A tyrosine on a helix of GSK3B-interacting protein marked the site for this nanobody, with two binder loops meeting on it in the starting design. Every structure here was computed, and each verdict came from a prediction about the interface, with no affinity ever measured.

Target: METDYNPMELSNMSGFEESSELNGFEGTEVKDMRLEAEAVVNDVLFAVKNMFVSKSLRCADDVAYINVETKERNRYCLELTEAGLRVVGHAFDQVEEHVQMPYHETVYSLLDTLSPAYREAFGNALLQRLEALKRDGQS

Starting nanobody: QVQLQESGGGLVQPGGSLRLSCAASGSFRFSLLKGWYRQPPGKQREWVATITLDGEKVYADSVKGRFAISRDNAKNTVYLQMNDLKPEDTAVYYCNAESLFSESWGQGTQVTVSS

Predicted structure:
């Protein structure tokens, strides 16, 4: 059975920087947090029921919103800023004004607190990746 | 998006030491694994060492006991301390940051171990 060899240059990240779909005219001069949000979604989508960048909540240079439904069927709206990610609502595209949730530095930390199924799926995938590295590093 | 820059390479005699640094910019917080790879002359790139977000460290057999990976989260930097260097450690060393499904690479820094 052939190992699925990912040609590393595919995700050389130059393609992301040339995407103009994320409000591309203004995105070419200022970092568009929407692009960062898409990368976040791609990293963990396998471990949740559904996840996508909000199209209805307004993005600015320094903020984006992500909707997630965990495998437990709980829904959240997440805010992504330079400070990290936090829950801002308990439904898609919802920002609750009096919710004061802490920022997490990473999506991994945040989802780990919200979803046991995420924790299990992600932990297993990470373990498999580390085991693969150790196999590649054997003499 | 994470951008990586290595430094600290150079020419060193066998038995010597070097410390490589990898400065990151962009969203370093999205990198689950940070590590070092190397490409010896005429060979394929090979894994050297990895540090996880939780600080777990794993090493290739050929460098265990001689190399140490570490990080400074305040400086957004990952290090590779290389001790007891041998001619076979000669390679271009690359910093790598990855999630389970995406990765970023630095430009590489040359390490040459020769008399």

Residues are numbered sequentially along each chain, without an antibody scheme, and all mutations are in the binder. The target's tyrosine, Tyr108, formed a nonpolar surface with Phe46, Phe122 and Leu126. The site also offered two prominent charges, target Asp43 and Arg129, both engaged by the binder's CDR3.

## Step 1: All three loops

Phe30Leu/Thr50Glu/Leu100Phe was predicted to bind far more weakly than the starting design. The variant could not be placed reliably, so its contacts are unknown. Binder Thr50 had rested against target Leu133, and a carboxylate beside that leucine may have been costly, though it was not tested alone.

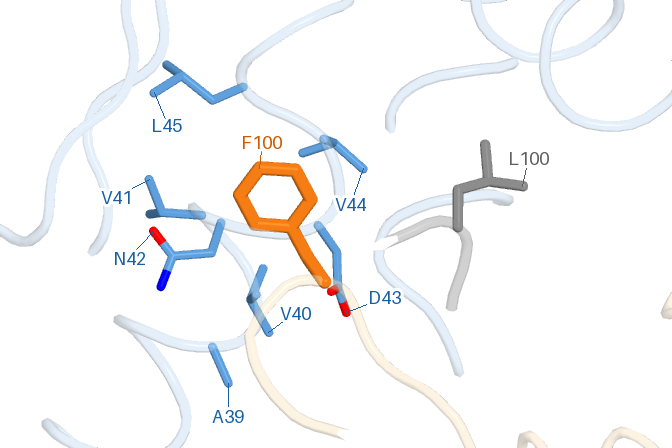
Leu100Phe laid onto the earlier pose near target Val40 and Asp43, with the old side chain gray, the new one orange and target residues blue. Dashes in these pictures mark polar contacts in a single prediction; the description keeps to bonds found in a majority of the models.

## Step 2: Proline and a shorter acid

Leu53Pro/Glu98Asp/Ser104Tyr was predicted to destabilize the complex severely. Binder Pro53 still touched target Tyr108, binder Asp98 still paired with target Arg129, and position 104 stayed outside the interface. However, the nanobody shifted: its Tyr37 lost a hydrogen bond to Arg129, and its Leu100 left target Phe122 and Ala125. Keeping the salt bridge with a shorter acid may have forced that movement.

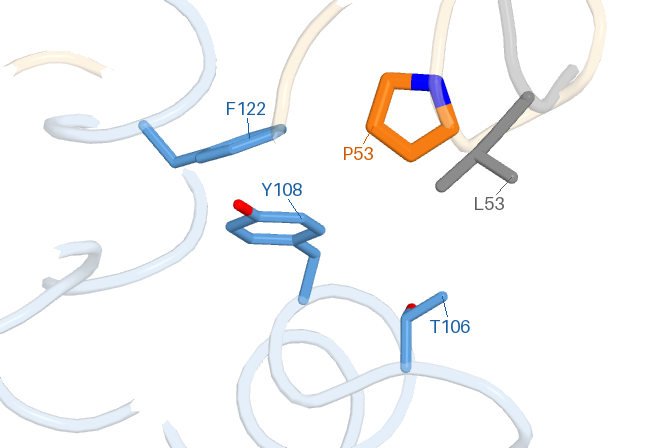
Leu53Pro beside target Thr106, Tyr108 and Phe122.

## Step 3: Proline and two charges

Much worse binding was predicted for Leu32Pro/Leu33Glu/Phe101Arg, and no trustworthy pose emerged. Binder Leu32 had lain against target Tyr108, Phe122 and Leu126, binder Leu33 against Leu126, and binder Phe101 against target Asp43 and Phe46. Constraining the backbone while adding charges plausibly disrupted this largely nonpolar packing.

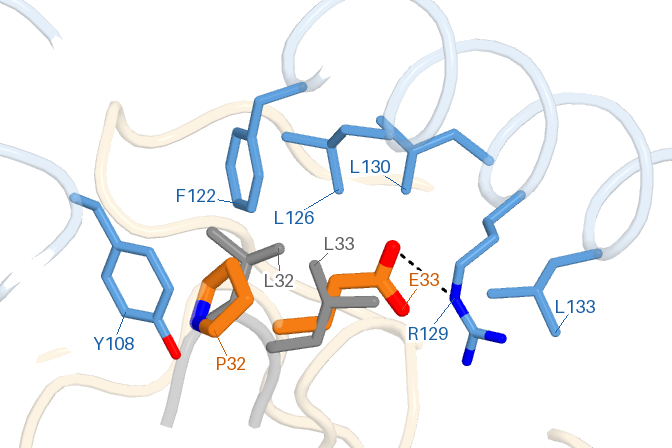
Leu32Pro/Leu33Glu with target Tyr108, Phe122, Leu126 and Arg129.

## Step 4: Polar side chains

Arg29Asn/Leu32Arg/Ser99Asn/Leu100Tyr was predicted to bind far worse, with its placement unresolved. Binder Arg29 had hydrogen-bonded to the backbone of target Thr81 and Glu82, and binder Ser99 to target Asp43. Both replaced leucines had touched target Phe122. With so much disturbed, no single cause stood out.

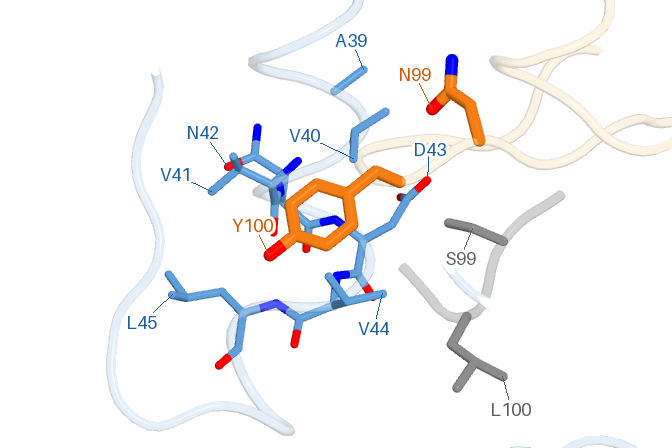
Leu100Tyr/Ser99Asn laid onto the earlier pose near target Asn42 and Asp43.

## Step 5: Proline and added bulk

Leu32Pro/Leu33Trp/Thr52Leu was predicted to destabilize the complex greatly and gave no dependable pose. The original side chains had covered target Tyr108, Phe122, Leu126 and Leu130. Proline, shared with step 3, may have distorted CDR1, although crowding by tryptophan was also possible.

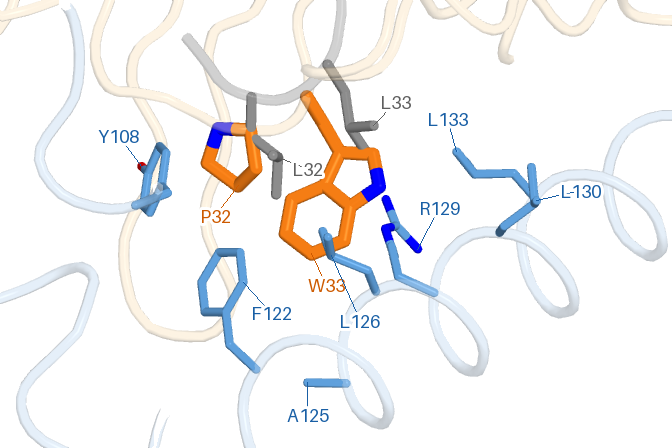
Leu32Pro/Leu33Trp with target Tyr108, Phe122, Leu126 and Leu130.

## Step 6: Conservative exchanges

Phe30Leu/Leu32Ile/Ser99Thr/Leu100Phe was predicted to bind more weakly. Binder Leu30 added target Ala39, binder Ile32 kept leucine's partners, and binder Phe100 traded target Arg129 for Leu126. As the pose moved, hydrogen bonds disappeared between binder position 99 and target Asp43, and between binder Tyr37 and Arg129. Those losses may have outweighed the new packing.

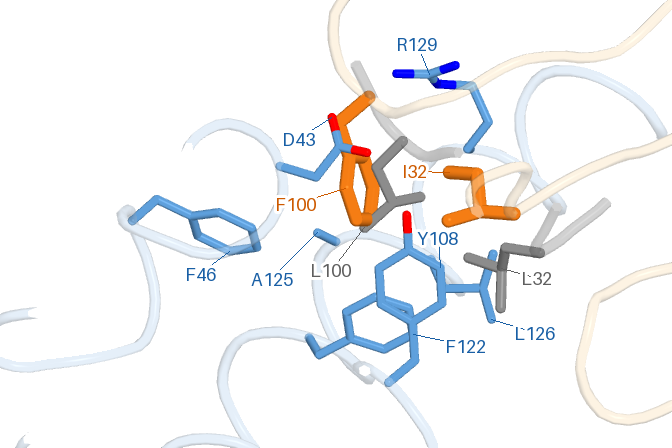
Leu100Phe/Leu32Ile among target Phe46, Tyr108, Phe122 and Leu126.

## Step 7: An amide and an indole

For Ser27Ala/Leu32Ile/Leu100Asn/Phe101Trp, the prediction was far weaker binding, without a reliable structure. Binder Leu100 had nestled among target Phe46, Phe122, Ala125 and Arg129. Asparagine probably suited that mostly greasy patch poorly, since burying an amide costs its hydrogen bonds to water.

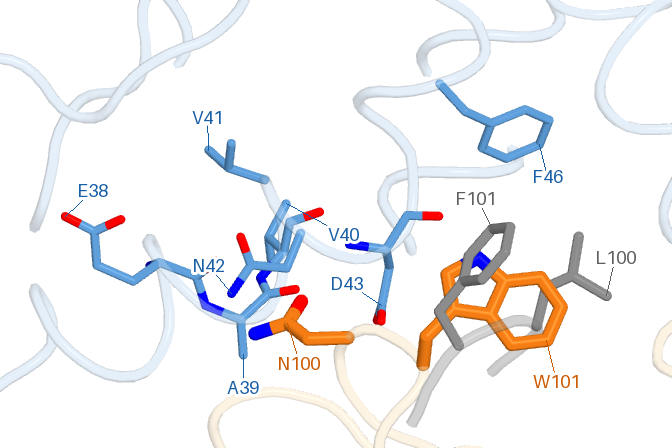
Leu100Asn/Phe101Trp laid onto the earlier pose near target Asp43 and Phe46.

## Step 8: Two shorter side chains

Leu53Val/Glu98Asp was predicted to bind much worse. Binder Val53 reached target Thr106 as well as Tyr108, and binder Asp98 retained the salt bridge to target Arg129. As in step 2, binder Tyr37 released Arg129 and binder Leu100 left target Phe122 and Ala125. The repetition pointed to the shared aspartate, although position 53 changed both times.

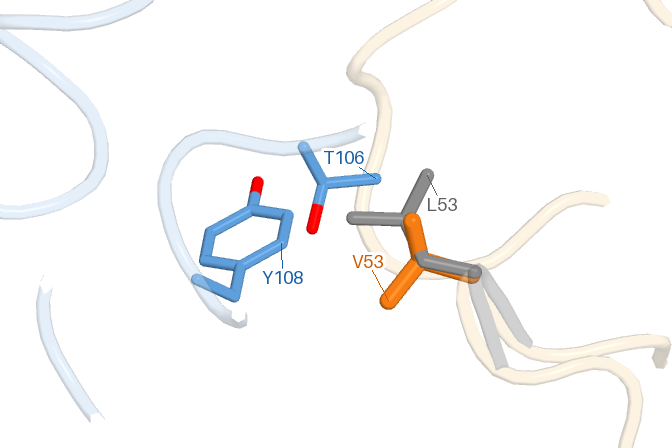
Leu53Val near target Thr106 and Tyr108, with the old binder laid onto the new pose.

## Step 9: Acid to amide

Ser27Thr/Glu98Gln was predicted to destabilize the complex. Binder position 27 only grazed target Glu36 either way. Glutamine preserved glutamate's length but replaced the salt bridge to target Arg129 with a hydrogen bond, and binder Tyr37 lost its own bond there. The missing charge was the likelier cause.

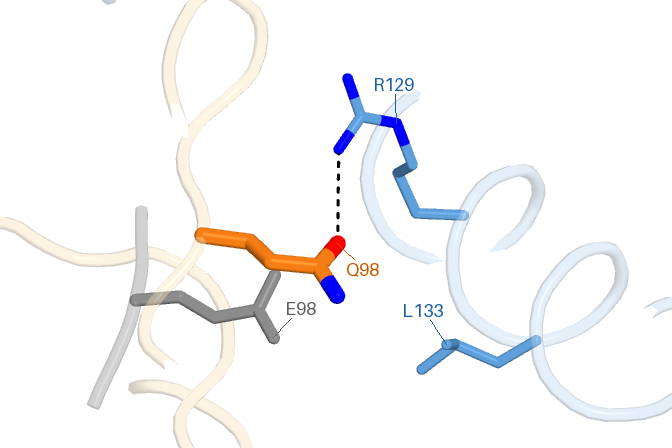
Glu98Gln beside target Arg129 and Leu133.

## Step 10: Moving a ring

Leu32Ile/Glu56Val/Leu100Phe/Phe101Ala was predicted to bind more tightly and replaced the starting design as the running best. Binder Phe100 kept leucine's contacts with target Phe46, Phe122 and Ala125, left Arg129, and added Asp43 and Tyr108. The backbones of binder Phe100 and Ala101 both hydrogen-bonded to Asp43. Binder Ile32 lost target Leu126, and binder Val56 made no lasting contact. Because Leu32Ile/Leu100Phe had also appeared in step 6, context mattered: perhaps the small alanine let CDR3 settle closer.

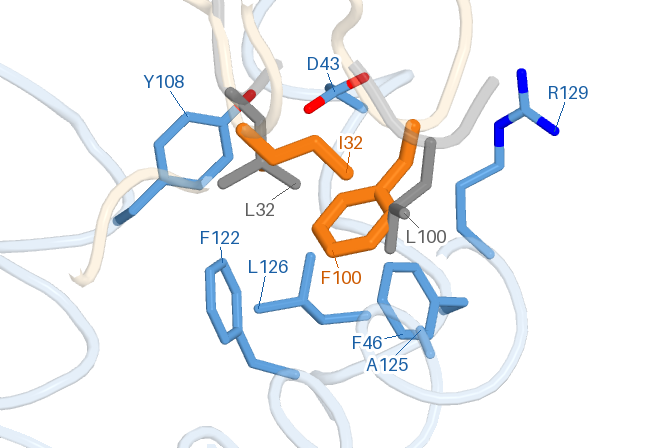
Leu100Phe/Leu32Ile with target Asp43, Phe46, Tyr108 and Phe122.

## Step 11: An acid in CDR1

Phe28Ile/Leu33Glu was predicted to bind worse than the new running best. There, binder Phe28 had lain against target Leu80, Thr81, Glu82 and Gly84, whereas isoleucine found no stable partner. Binder Glu33 exchanged packing on target Leu126 and Arg129 for a salt bridge to Arg129, which apparently did not repay the lost contacts.

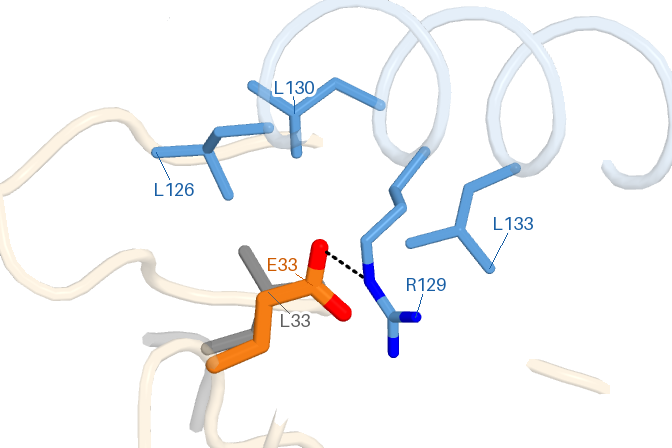
Leu33Glu near target Leu126, Arg129 and Leu130.

## Step 12: Glycine and threonine

Phe30Gly/Ser99Thr was predicted to leave binding essentially unchanged and was not kept. Binder Gly30 gave up target Val40 and a backbone hydrogen bond to target Tyr108. Binder Thr99 touched target Asp43 without serine's hydrogen bond, while binder Asp61 gained target Gln138. The contacts did not explain why the losses cost so little.

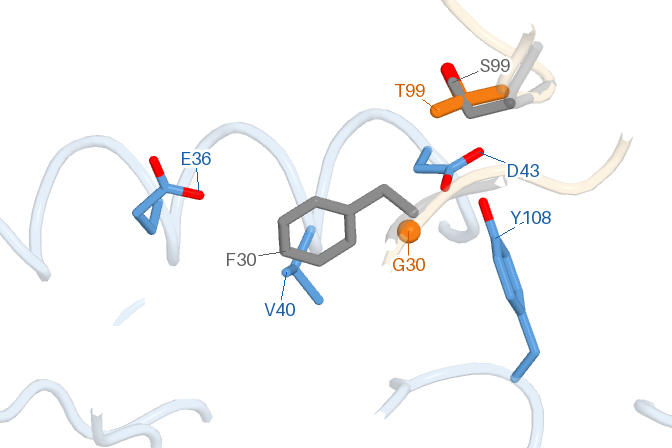
Phe30Gly/Ser99Thr with target Val40, Asp43 and Tyr108.

## Step 13: Exchanges across the loops

Weaker binding was predicted for Phe28Ile/Ser31Arg/Leu53Phe/Ser99Ala. Binder Phe53 gained target Phe122, and binder Arg31, like serine, merely brushed target Tyr108. Binder Ile28 again lost the patch around target Thr81, binder Ala99 lacked the hydroxyl that had bonded to target Asp43, and binder Phe100 left Tyr108. Together with step 11, this suggested a role for the ring at position 28.

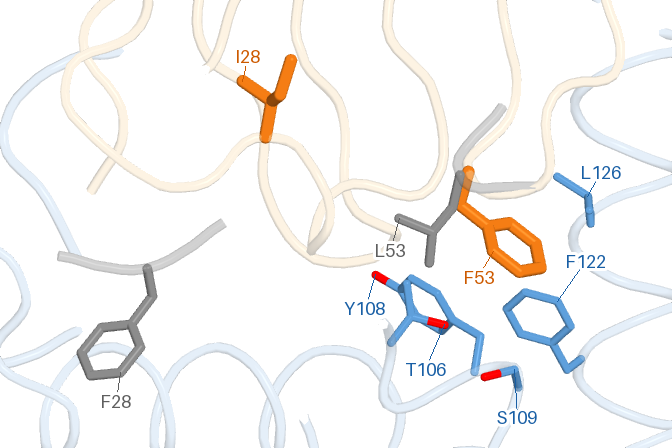
Phe28Ile/Leu53Phe with target Tyr108 and Phe122, the old binder laid onto the new pose.

## Step 14: Branched side chains

Phe30Ile/Lys57Thr/Val58Leu was predicted to stabilize the complex and was carried forward. Binder Ile30 kept the earlier contacts and added target Ala39. Binder Leu58 packed against target Leu130 and Lys134, which the shorter valine had scarcely reached, while position 57 stayed clear of the target. Binder Tyr37 also regained its hydrogen bond to target Arg129. Fuller packing on both helices may explain the gain.

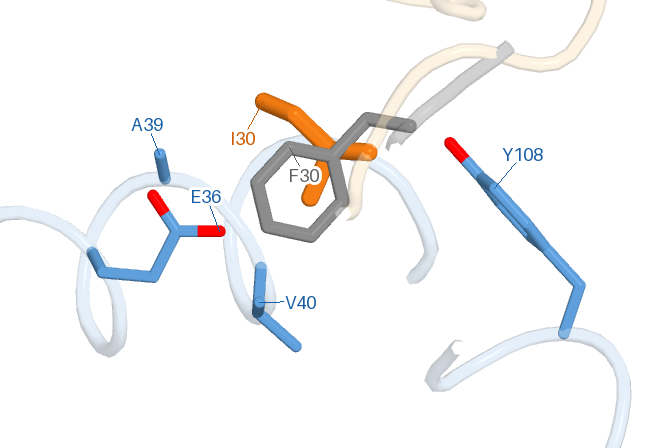
Phe30Ile beside target Ala39, Val40 and Tyr108.

## Step 15: Glycine and arginine

Ser31Gly/Lys34Arg was predicted to bind better and became the running best. Where serine had only skimmed target Tyr108, binder Gly31 made a backbone hydrogen bond, replacing the one from binder Ile30. Binder Arg29 gained target Leu85 and a backbone-to-backbone bond with target Val107. Glycine's flexibility may have allowed this rearrangement. Position 34 had no persistent contact before or after, though an indirect effect remained possible.

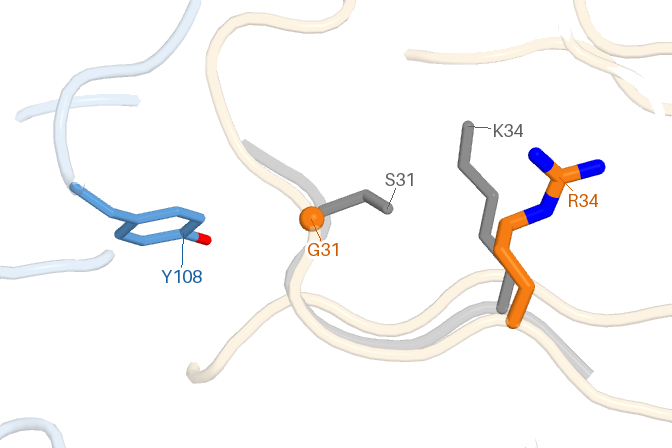
Ser31Gly/Lys34Arg with target Tyr108.

## Step 16: Size and charge

Ser27Asp/Leu58Ala/Phe100Trp/Ala101Leu was predicted to bind far more weakly. Binder Ser27 had hydrogen-bonded to target Glu36, and aspartate put a like charge there instead. Binder Ala58 lost target Leu130, binder Trp100 traded target Tyr108 for Leu126, and binder Leu101 lost the backbone bond to target Asp43. Repulsion and poorer fit could both have contributed.

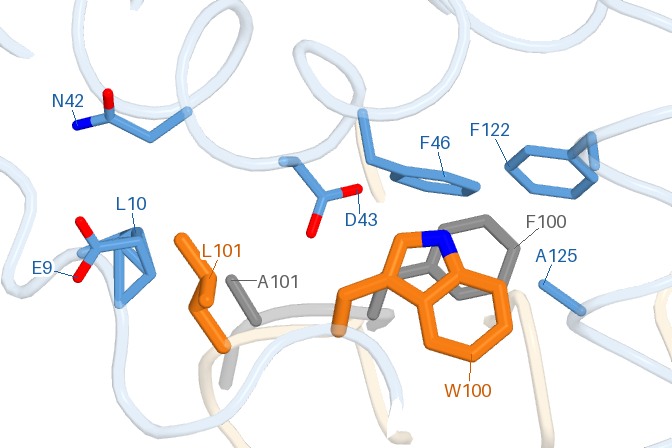
Phe100Trp/Ala101Leu near target Asn42, Asp43, Phe46 and Phe122.

## The resulting design

The best design came from step 15, combined the mutations of steps 10, 14 and 15, and was predicted to bind far more tightly than the start.

Final nanobody: QVQLQESGGGLVQPGGSLRLSCAASGSFRIGILRGWYRQPPGKQREWVATITLDGVTLYADSVKGRFAISRDNAKNTVYLQMNDLKPEDTAVYYCNAESFASESWGQGTQVTVSS

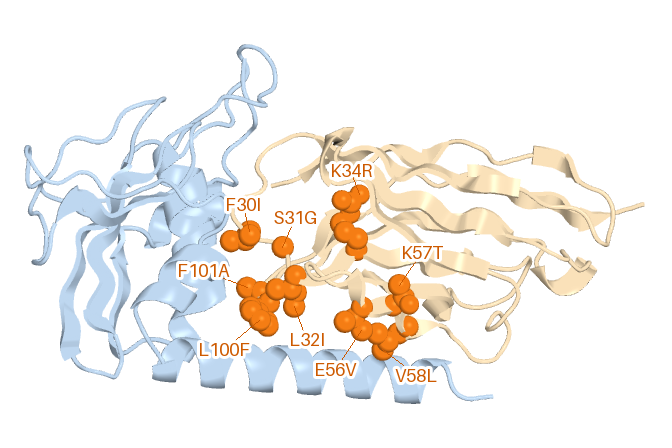
The final complex, with the target pale blue, the binder pale orange and side chains that differ from the start as orange spheres.

## What the predictions favored

The predictions favored nonpolar cover for target Tyr108 and Phe122, supplied by binder Ile32 and Phe100. Aliphatic side chains at binder positions 30 and 58 extended the packing to target Val40 and Leu130. Small residues at binder positions 31 and 101 accompanied backbone hydrogen bonds to Tyr108 and target Asp43. Around this core, binder Glu98 offered both length and charge to target Arg129, binder Arg29 bonded to the target's backbone, and binder Ser27 gave target Glu36 a neutral hydroxyl.

Because mutations always came in groups, the cautions are inferences. Predicted binding fell in binders with proline at 32, glutamate at 33, isoleucine replacing Phe28, a shorter or neutral residue at 98, asparagine or a ring larger than phenylalanine's at 100, or an acid facing target Glu36.